The target is a PhoU family protein of the phosphate signaling complex, from Bacillota: MVNNSLDISIDTLKEQTVLMMEKCEEAIEKSVTCMIEKDLEGARKVVEDDEEINKLREEIRDKSIELIVLKQPMARDLRFIYSLGNISIELERIGDYAANIAREMLKIGGEAYIKELIDIPKMAKECKSMMSQLEKL

The starting design was a 92-residue minibinder: MNREERILIFAILHIMLRYFLVMFKFMELLSEDEEQIEKIKKVEEKMKKVLKIFEKMEREEDFDDEAIEELRELVREAEPQLVEELKKIRGQ

Backbone model:
Amino acid sequence: MVNNSLDISIDTLKEQTVLMMEKCEEAIEKSVTCMIEKDLEGARKVVEDDEEINKLREEIRDKSIELIVLKQPMARDLRFIYSLGNISIELERIGDYAANIAREMLKIGGEAYIKELIDIPKMAKECKSMMSQLEKL
Amino acid sequence: MNREERILIFAILHIMLRYFLVMFKFMELLSEDEEQIEKIKKVEEKMKKVLKIFEKMEREEDFDDEAIEELRELVREAEPQLVEELKKIRGQ
Repeated sequence: MVNNSLDISIDTLKEQTVLMMEKCEEAIEKSVTCMIEKDLEGARKVVEDDEEINKLREEIRDKSIELIVLKQPMARDLRFIYSLGNISIELERIGDYAANIAREMLKIGGEAYIKELIDIPKMAKECKSMMSQLEKL
Repeated sequence: MNREERILIFAILHIMLRYFLVMFKFMELLSEDEEQIEKIKKVEEKMKKVLKIFEKMEREEDFDDEAIEELRELVREAEPQLVEELKKIRGQ
């Protein structure tokens, strides 16, 4: 079976999407760590790294447009590329959310974030554990 | 807990839920197994319902214990279901 350049390019889009997901997951983990452990340096890193997430979104968008124009994919592949584009939009929004949360944590600064909410930190740790298990798959 | 802390905790839970929904959409897109796709879609619909509740609470700044508990249940259901389905794909 002959592999075509469209299949290779779609695999590249998948890889870029996975990388973007990893960046979003890292931002979420740092935000959780900052909330639980008052890690303000982690919060600053989340704000700084948001640009990388935005650049990945732009790269995925630009590559998707290029593939559609140059390769004119048929309905199934076109639907797949479009769906990856939609996923990348949601990932960018998640990155923006994480950066905004980190900025708010930095504004609050040295104040105690969580002294009386045992259940919320437990919920955050459960979510972090689930994300770690998904990474291993 | 003061209002600012409540808002931040809620926002973190909100983006965690949105991230999990995106992960399920990505898994659905990659899957070739229609039975798995149907299970993933059911989880997605439940998560979308919880997301709408969270968005309403955010606008009204009203923490609903029922919505928080639903989020906990979705997280618990998603983790074991995901692991079990991936084991089936890998033949384990």

The site was a long, mostly helical surface, lined by target residues Phe80 and Leu84 at one end, Met21, Ile28 and Ile94 in the middle, and Met35, Ile101 and Ile120 at the other end. The binder laid helix 1 along it, while helix 3 ran beside the target's Met123 to Leu137 stretch. All structures and binding changes here were computed, and none was measured in a lab. Each variant was built on the best design up to that point, called the parent sequence, and compared with it.

The first variant made the replacement Leu13Tyr in binder helix 1, where leucine had rested against target Met123. It ranked about level with the parent sequence and was not kept. The tyrosine also reached target Asp119 and Ile120, but the binder shifted and lost contacts elsewhere, including that of its Ile9 with target Met35, so gains and losses may have cancelled.

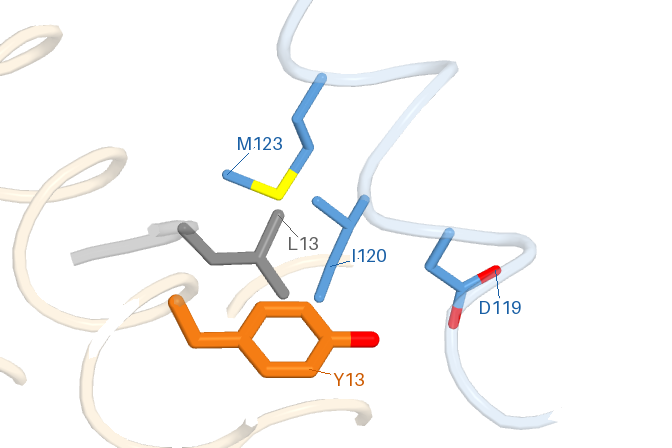
Leu13Tyr, with the old side chain in gray, the new one in orange, and target Asp119, Ile120 and Met123 in blue. The close-ups each come from a single predicted structure, whose polar contacts are dashed; the text follows the consensus of the predictions, so the two can differ.

Ile12Tyr changed the neighboring binder residue, which had sat against target Met35 and Ile101. This variant was predicted to bind more weakly. The tyrosine left both partners, touching target Val32 and Ile120 and hydrogen bonding to the backbone of Ala124 as the binder moved. The ring was probably too large for the space that isoleucine filled, and a new hydrogen bond did not make up for it.

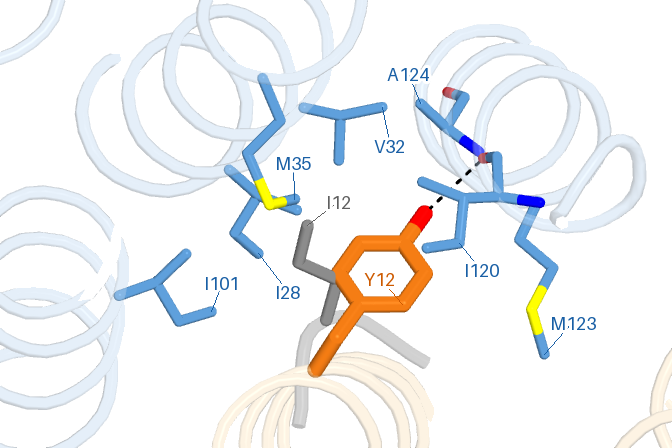
Ile12Tyr among target Val32, Met35, Ile101, Ile120 and Ala124.

Leu13Tyr was then paired with Arg90Met in helix 3. The leucine had touched target Met123, and the arginine had hydrogen bonded to the backbone of target Leu137. The pair ranked higher and became the parent sequence. In a shifted pose, Tyr13 hydrogen bonded to target Asp119 and lay against Ile120 and Met123, while Met90 met target Gln133 and Leu134. Because Leu13Tyr alone had made no difference, the gain likely came from the nonpolar methionine or from the two replacements together.

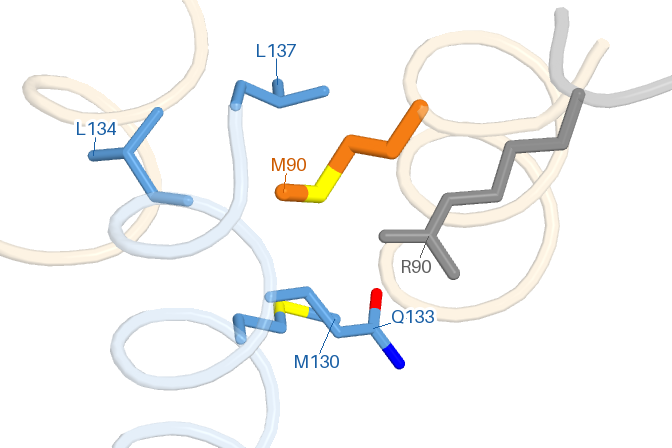
Arg90Met near target Gln133, Leu134 and Leu137, with the old binder overlaid on the new pose.

Tyr19Met altered the middle of helix 1. The tyrosine had hydrogen bonded to the backbone of target Met21 and nestled among Met21, Cys24, Glu25, Ile28, Leu91, Ile94 and Cys127. The variant scored below the parent sequence. Methionine kept target Ile94 and Cys127 but otherwise turned to Met130 and Met131, and the binder shifted. A slim, flexible chain apparently could not fill this pocket as a ring did.

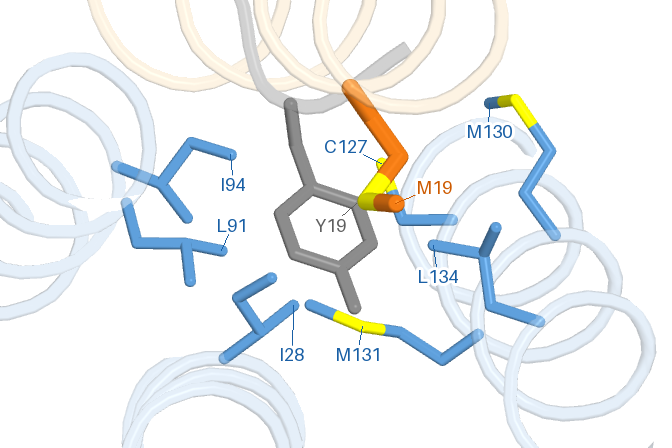
Tyr19Met with target Ile28, Leu91, Ile94, Cys127, Met130 and Met131.

Near the start of helix 1, Leu8Phe replaced a leucine lying against target Ile101 and Met105. Predicted binding was far weaker. The phenylalanine kept those partners and added target Met35, Glu104 and Ile108, but contacts elsewhere suffered, with binder Ile9 losing target Ile114 and binder Met16 losing target Ile28. The bulkier ring may have disturbed the seating of the rest of the helix, which extra local contact could not repay.

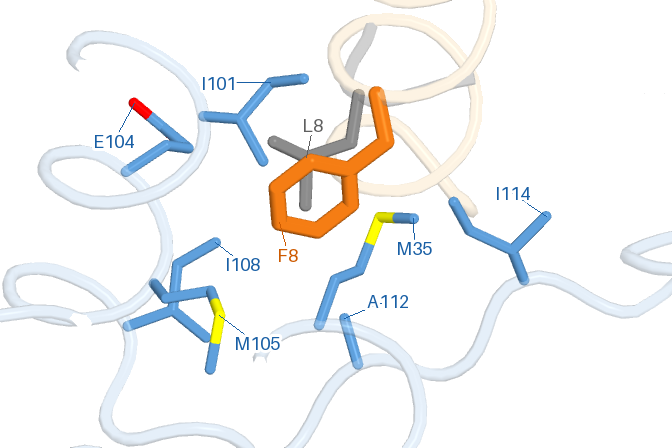
Leu8Phe beside target Met35, Ile101, Glu104, Met105 and Ile108.

Arg18Lys changed a helix 1 arginine that formed a salt bridge with target Glu90 and touched Ile94, while lying close to the target's positively charged Arg93. The variant was predicted to bind more tightly and became the parent sequence. Lysine lay along target Ile94 and Tyr97, with neither the salt bridge nor the close approach to Arg93. Less repulsion, along with contact between its carbon chain and the aromatic ring, plausibly outweighed the lost ion pair.

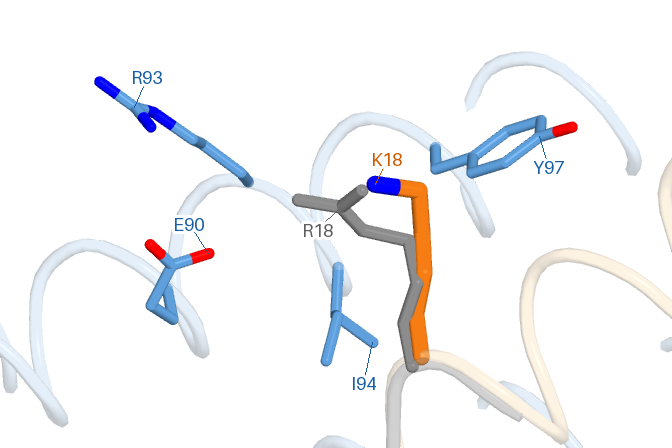
Arg18Lys with target Glu90, Arg93, Ile94 and Tyr97.

Glu4Lys and Lys25Ala came together, at binder positions that had only grazed target Ile108 and Ile87, respectively. The ranking was essentially unchanged, and neither was carried forward. The new side chains were just as loosely engaged, which probably explains why reversing one charge and removing another mattered so little.

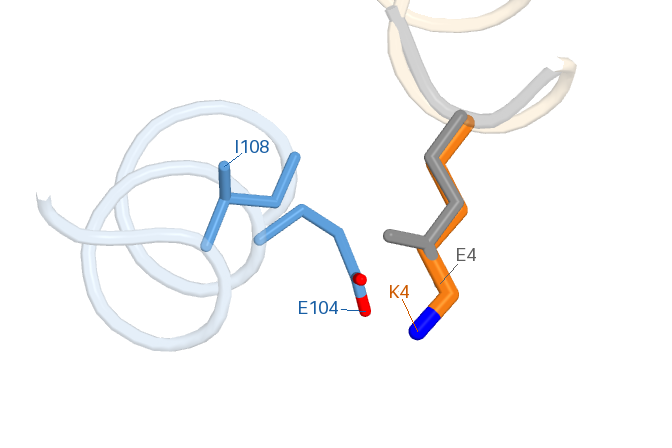
Glu4Lys near target Glu104 and Ile108.

Another variant combined Glu4Lys with Glu79Met in helix 3. Binder Glu4 had brushed target Ile108, while Glu79 had touched target Met123 and sat near the like-charged Glu126. It scored on a par with the parent sequence, which stayed. Lys4 remained peripheral and Met79 found no stable partner, so any relief from repulsion may have been offset by the lost contact.

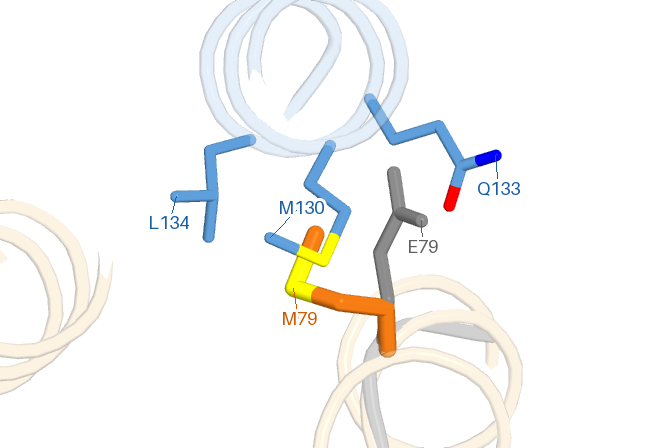
Glu79Met with target Met130, Gln133 and Leu134, the old binder superimposed on the new pose.

Glu79Met was also combined with Phe26Tyr. Binder Glu79 had lain by target Met123 and Glu126, and Phe26 of helix 1 had been surrounded by target Thr17, Val18, Met21, Leu84, Ile87 and Leu134. The pair was expected neither to help nor to hurt, and was dropped. Tyr26 kept the same neighbors and Met79 touched target Met123, although binder Tyr19 lost target Leu91. The pocket seemed to accept either ring.

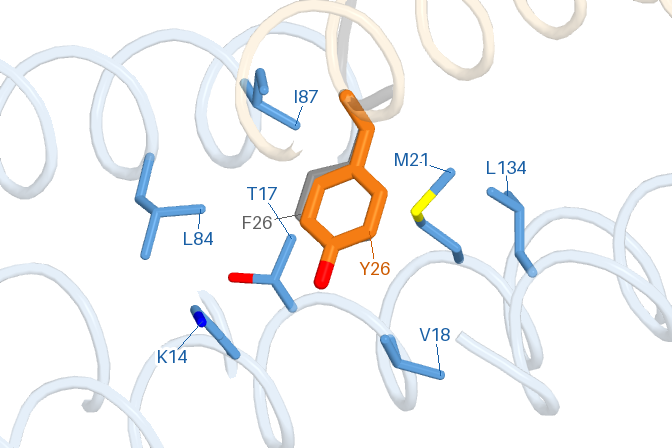
Phe26Tyr among target Thr17, Val18, Met21, Leu84, Ile87 and Leu134.

Tyr19Phe removed the hydroxyl through which this binder ring, seated by target Cys24, Ile28 and Leu91, bonded to the backbone of Met21. Predicted binding was about the same, so tyrosine stayed. Phenylalanine occupied nearly the same pocket without the hydrogen bond, trading target Cys127 for Met131. Taken with Tyr19Met, this suggested that the ring mattered more than the hydroxyl.

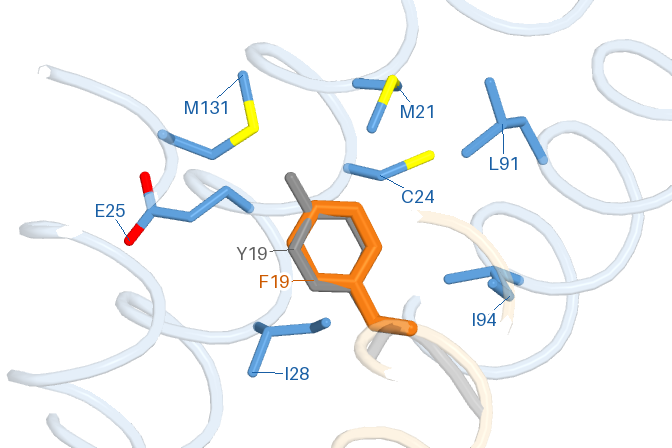
Tyr19Phe with target Met21, Cys24, Glu25, Ile28, Leu91, Ile94 and Met131.

Met27Leu exchanged a helix 1 residue in only glancing contact with target Leu134. The variant ranked alongside the parent sequence and was set aside. Leucine skimmed target Leu134 and Leu137, so both nonpolar side chains probably lay too near the rim to contribute much.

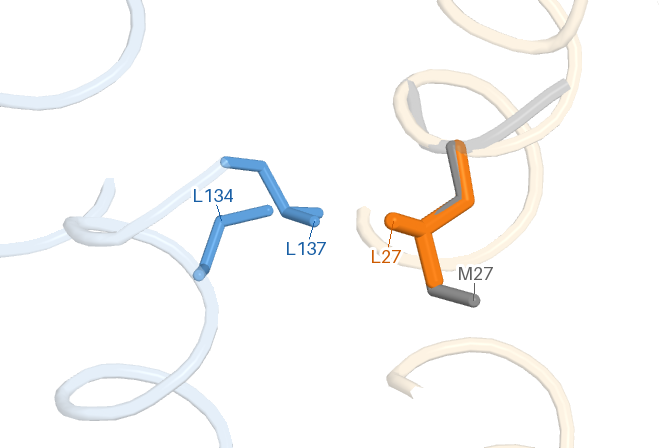
Met27Leu next to target Leu134 and Leu137.

Ala11Glu and Val83Lys put charges on helices 1 and 3, where the alanine had touched target Tyr97 and Ile101 and the valine had touched target Glu126. There was no clear change in rank, and the parent sequence stood. Both new residues kept the old partners, but Lys83 made no salt bridge with target Glu126. Placing opposite charges side by side was evidently not enough to pair them.

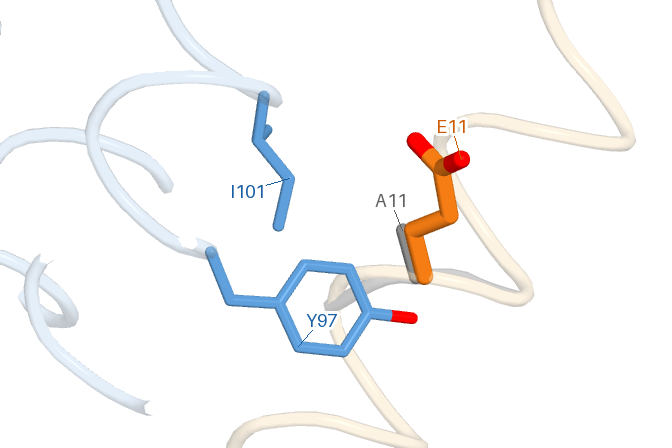
Ala11Glu beside target Tyr97 and Ile101.

Ala11Asp placed a shorter acid at the same binder position, facing target Tyr97 and Ile101. It scored about even with the parent sequence and was not adopted. Aspartate kept both contacts and added a hydrogen bond to Tyr97, while binder Tyr13 lost its bond to target Asp119. One polar interaction may simply have been traded for another.

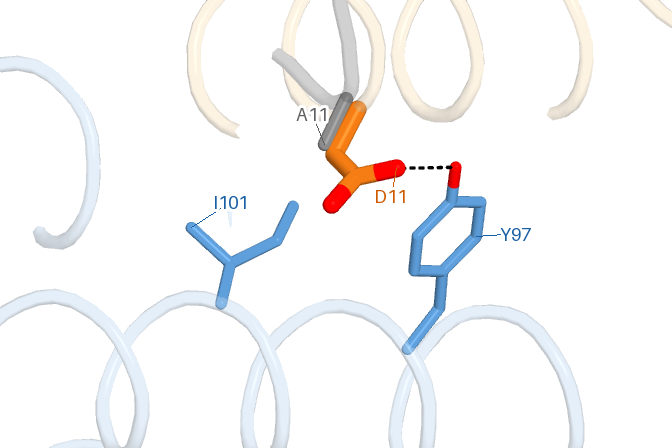
Ala11Asp facing target Tyr97 and Ile101.

In helix 3, Arg76Lys and Leu86Val replaced an arginine salt-bridged to target Asp119 and a leucine resting on target Met130. Predicted binding hardly moved, and neither was retained. Lys76 was left in faint contact with Asp119, while Val86 still reached Met130. That salt bridge therefore looked dispensable, at least in this combination.

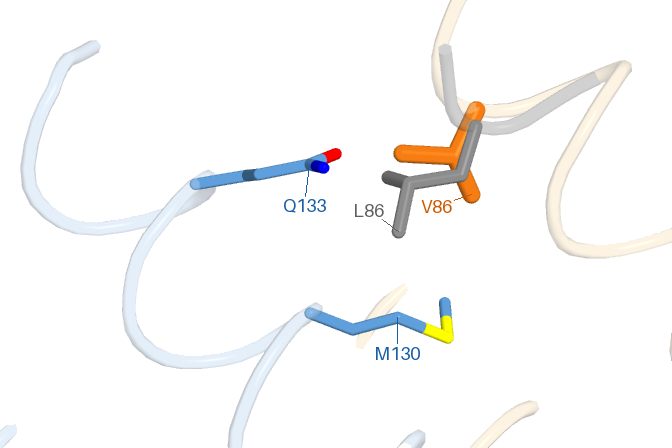
Leu86Val near target Met130 and Gln133.

Glu4Gln and Ile9Val changed the start of helix 1, where the glutamate had skirted target Ile108 and the isoleucine had leaned on target Leu117. The variant ranked about the same, leaving the parent sequence in place. Gln4 brushed target Glu104 and Val9 still met Leu117, suggesting that isoleucine's extra carbon added little.

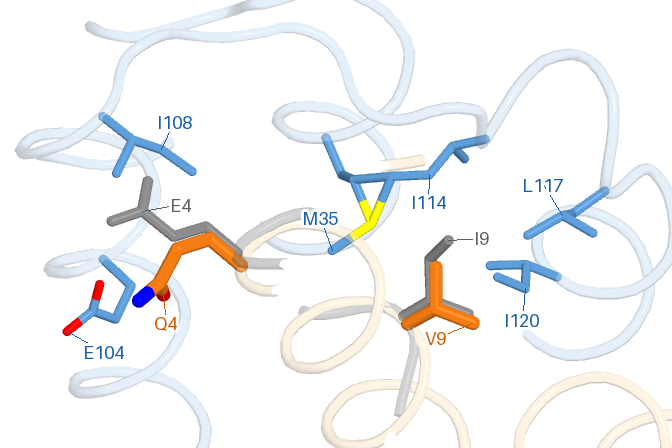
Ile9Val and Glu4Gln with target Glu104, Ile108, Ile114 and Leu117.

Ala11Leu was combined with Phe26Tyr, changing the binder alanine beside target Tyr97 and Ile101 and the ring in the pocket around target Met21 and Leu84. The pair scored level with the parent sequence and was not kept. Both residues held their former partners, with small gains and losses elsewhere. Position 11 had now accepted acidic and nonpolar side chains alike, as a partly exposed position might.

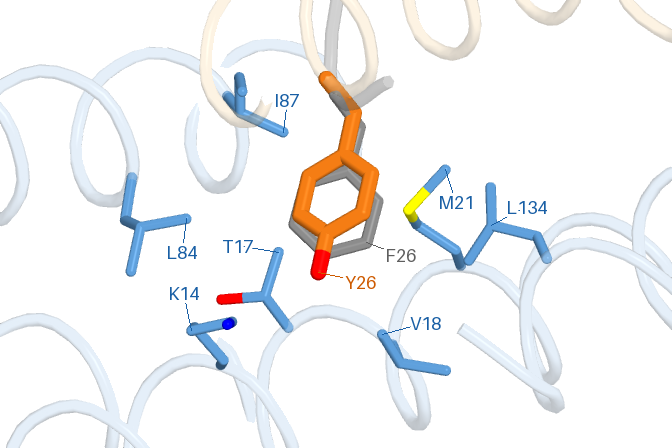
Phe26Tyr with target Lys14, Thr17, Val18, Met21, Leu84 and Ile87.

Leu29Ile moved the branch point of a side chain near the end of helix 1 that had touched target Phe80, Ser83 and Leu84. It was expected to make no real difference, so leucine remained. Isoleucine kept Phe80 and Ser83 and exchanged Leu84 for Ile87 on the target, apparently an even trade of hydrophobic contact.

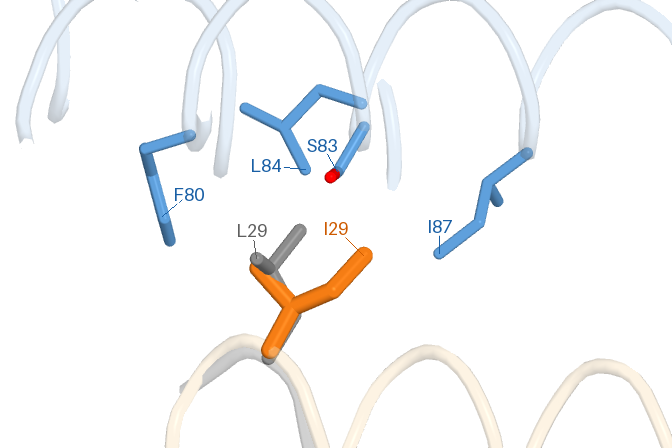
Leu29Ile among target Phe80, Ser83, Leu84 and Ile87.

Met16Leu came with Arg72Tyr. Binder Met16 had reached among target Ile28, Ile120, Met123 and Ala124, and Arg72 in helix 3 had hydrogen bonded to the backbone of target Glu116. This variant ranked far lower. The binder shifted, Leu16 gave up target Ile120 and Met123 for Cys127, and Tyr72 had no lasting contact. Binder Tyr13 also lost target Asp119. Branched leucine may fit poorly where flexible methionine lay, but neither replacement was tried alone, so the loss could not be assigned to either.

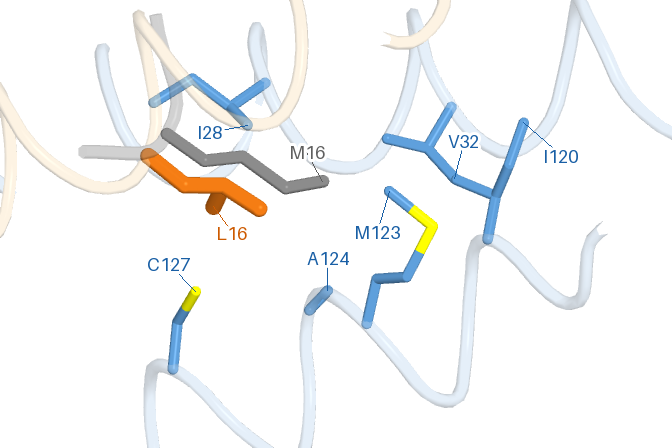
Met16Leu with target Ile28, Ile120, Met123, Ala124 and Cys127.

Leu8Val and Phe26His altered opposite ends of helix 1. The leucine had touched target Glu104, Met105 and Ile108, and the phenylalanine had filled the pocket formed by target Thr17, Val18, Met21, Leu84, Ile87 and Leu134. The variant scored far below the parent sequence. Val8 reached only target Met35 and His26 only Met21, which binder Tyr19 no longer touched. A shorter chain and a smaller, more polar ring probably left hydrophobic surface uncovered, though their separate effects were unknown.

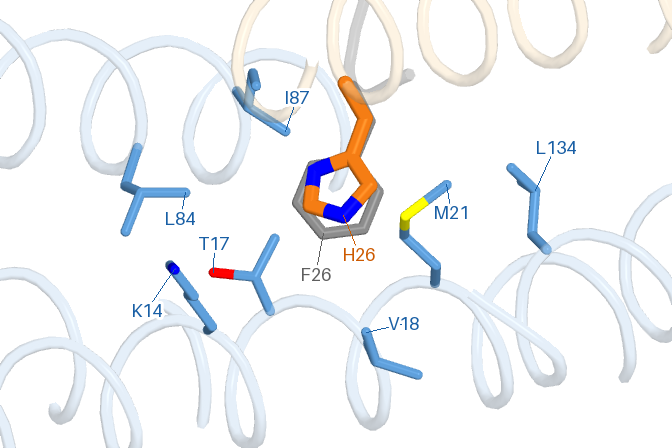
Phe26His among target Thr17, Val18, Met21, Leu84, Ile87 and Leu134.

The best design overall carried Leu13Tyr, Arg18Lys and Arg90Met, ranked far higher than the start, and had a confidently predicted interface: MNREERILIFAIYHIMLKYFLVMFKFMELLSEDEEQIEKIKKVEEKMKKVLKIFEKMEREEDFDDEAIEELRELVREAEPQLVEELKKIMGQ

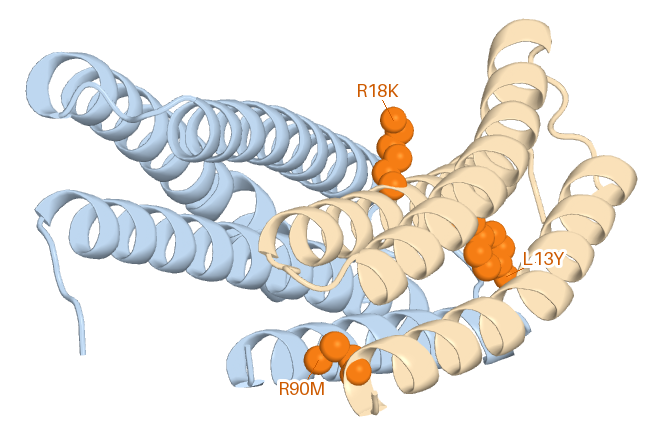
The whole final complex, with the target in pale blue, the binder in pale orange and the side chains that differ from the start as orange spheres.

For this target, the predictions favored a long helix with a closely fitted hydrophobic face, carried by binder positions 8, 12, 15, 16, 19 and 26. Positions 19 and 26 suited an aromatic ring, either phenylalanine or tyrosine. Positions 8 and 12 did best with leucine and isoleucine, and methionine was the safer choice at 16. Ile15 was well surrounded but never varied. Beside that face, the predictions preferred lysine to arginine at 18, near target Arg93, and favored Tyr13 together with Met90.

Binder positions 4, 9, 11, 25, 27, 29, 76, 79, 83 and 86 tolerated the replacements tried without any clear gain, and individual hydrogen bonds and salt bridges were poor guides to rank. The predictions argued against bulky rings at 8 or 12, against losing the ring at 19, and against the pairs Met16Leu with Arg72Tyr and Leu8Val with Phe26His.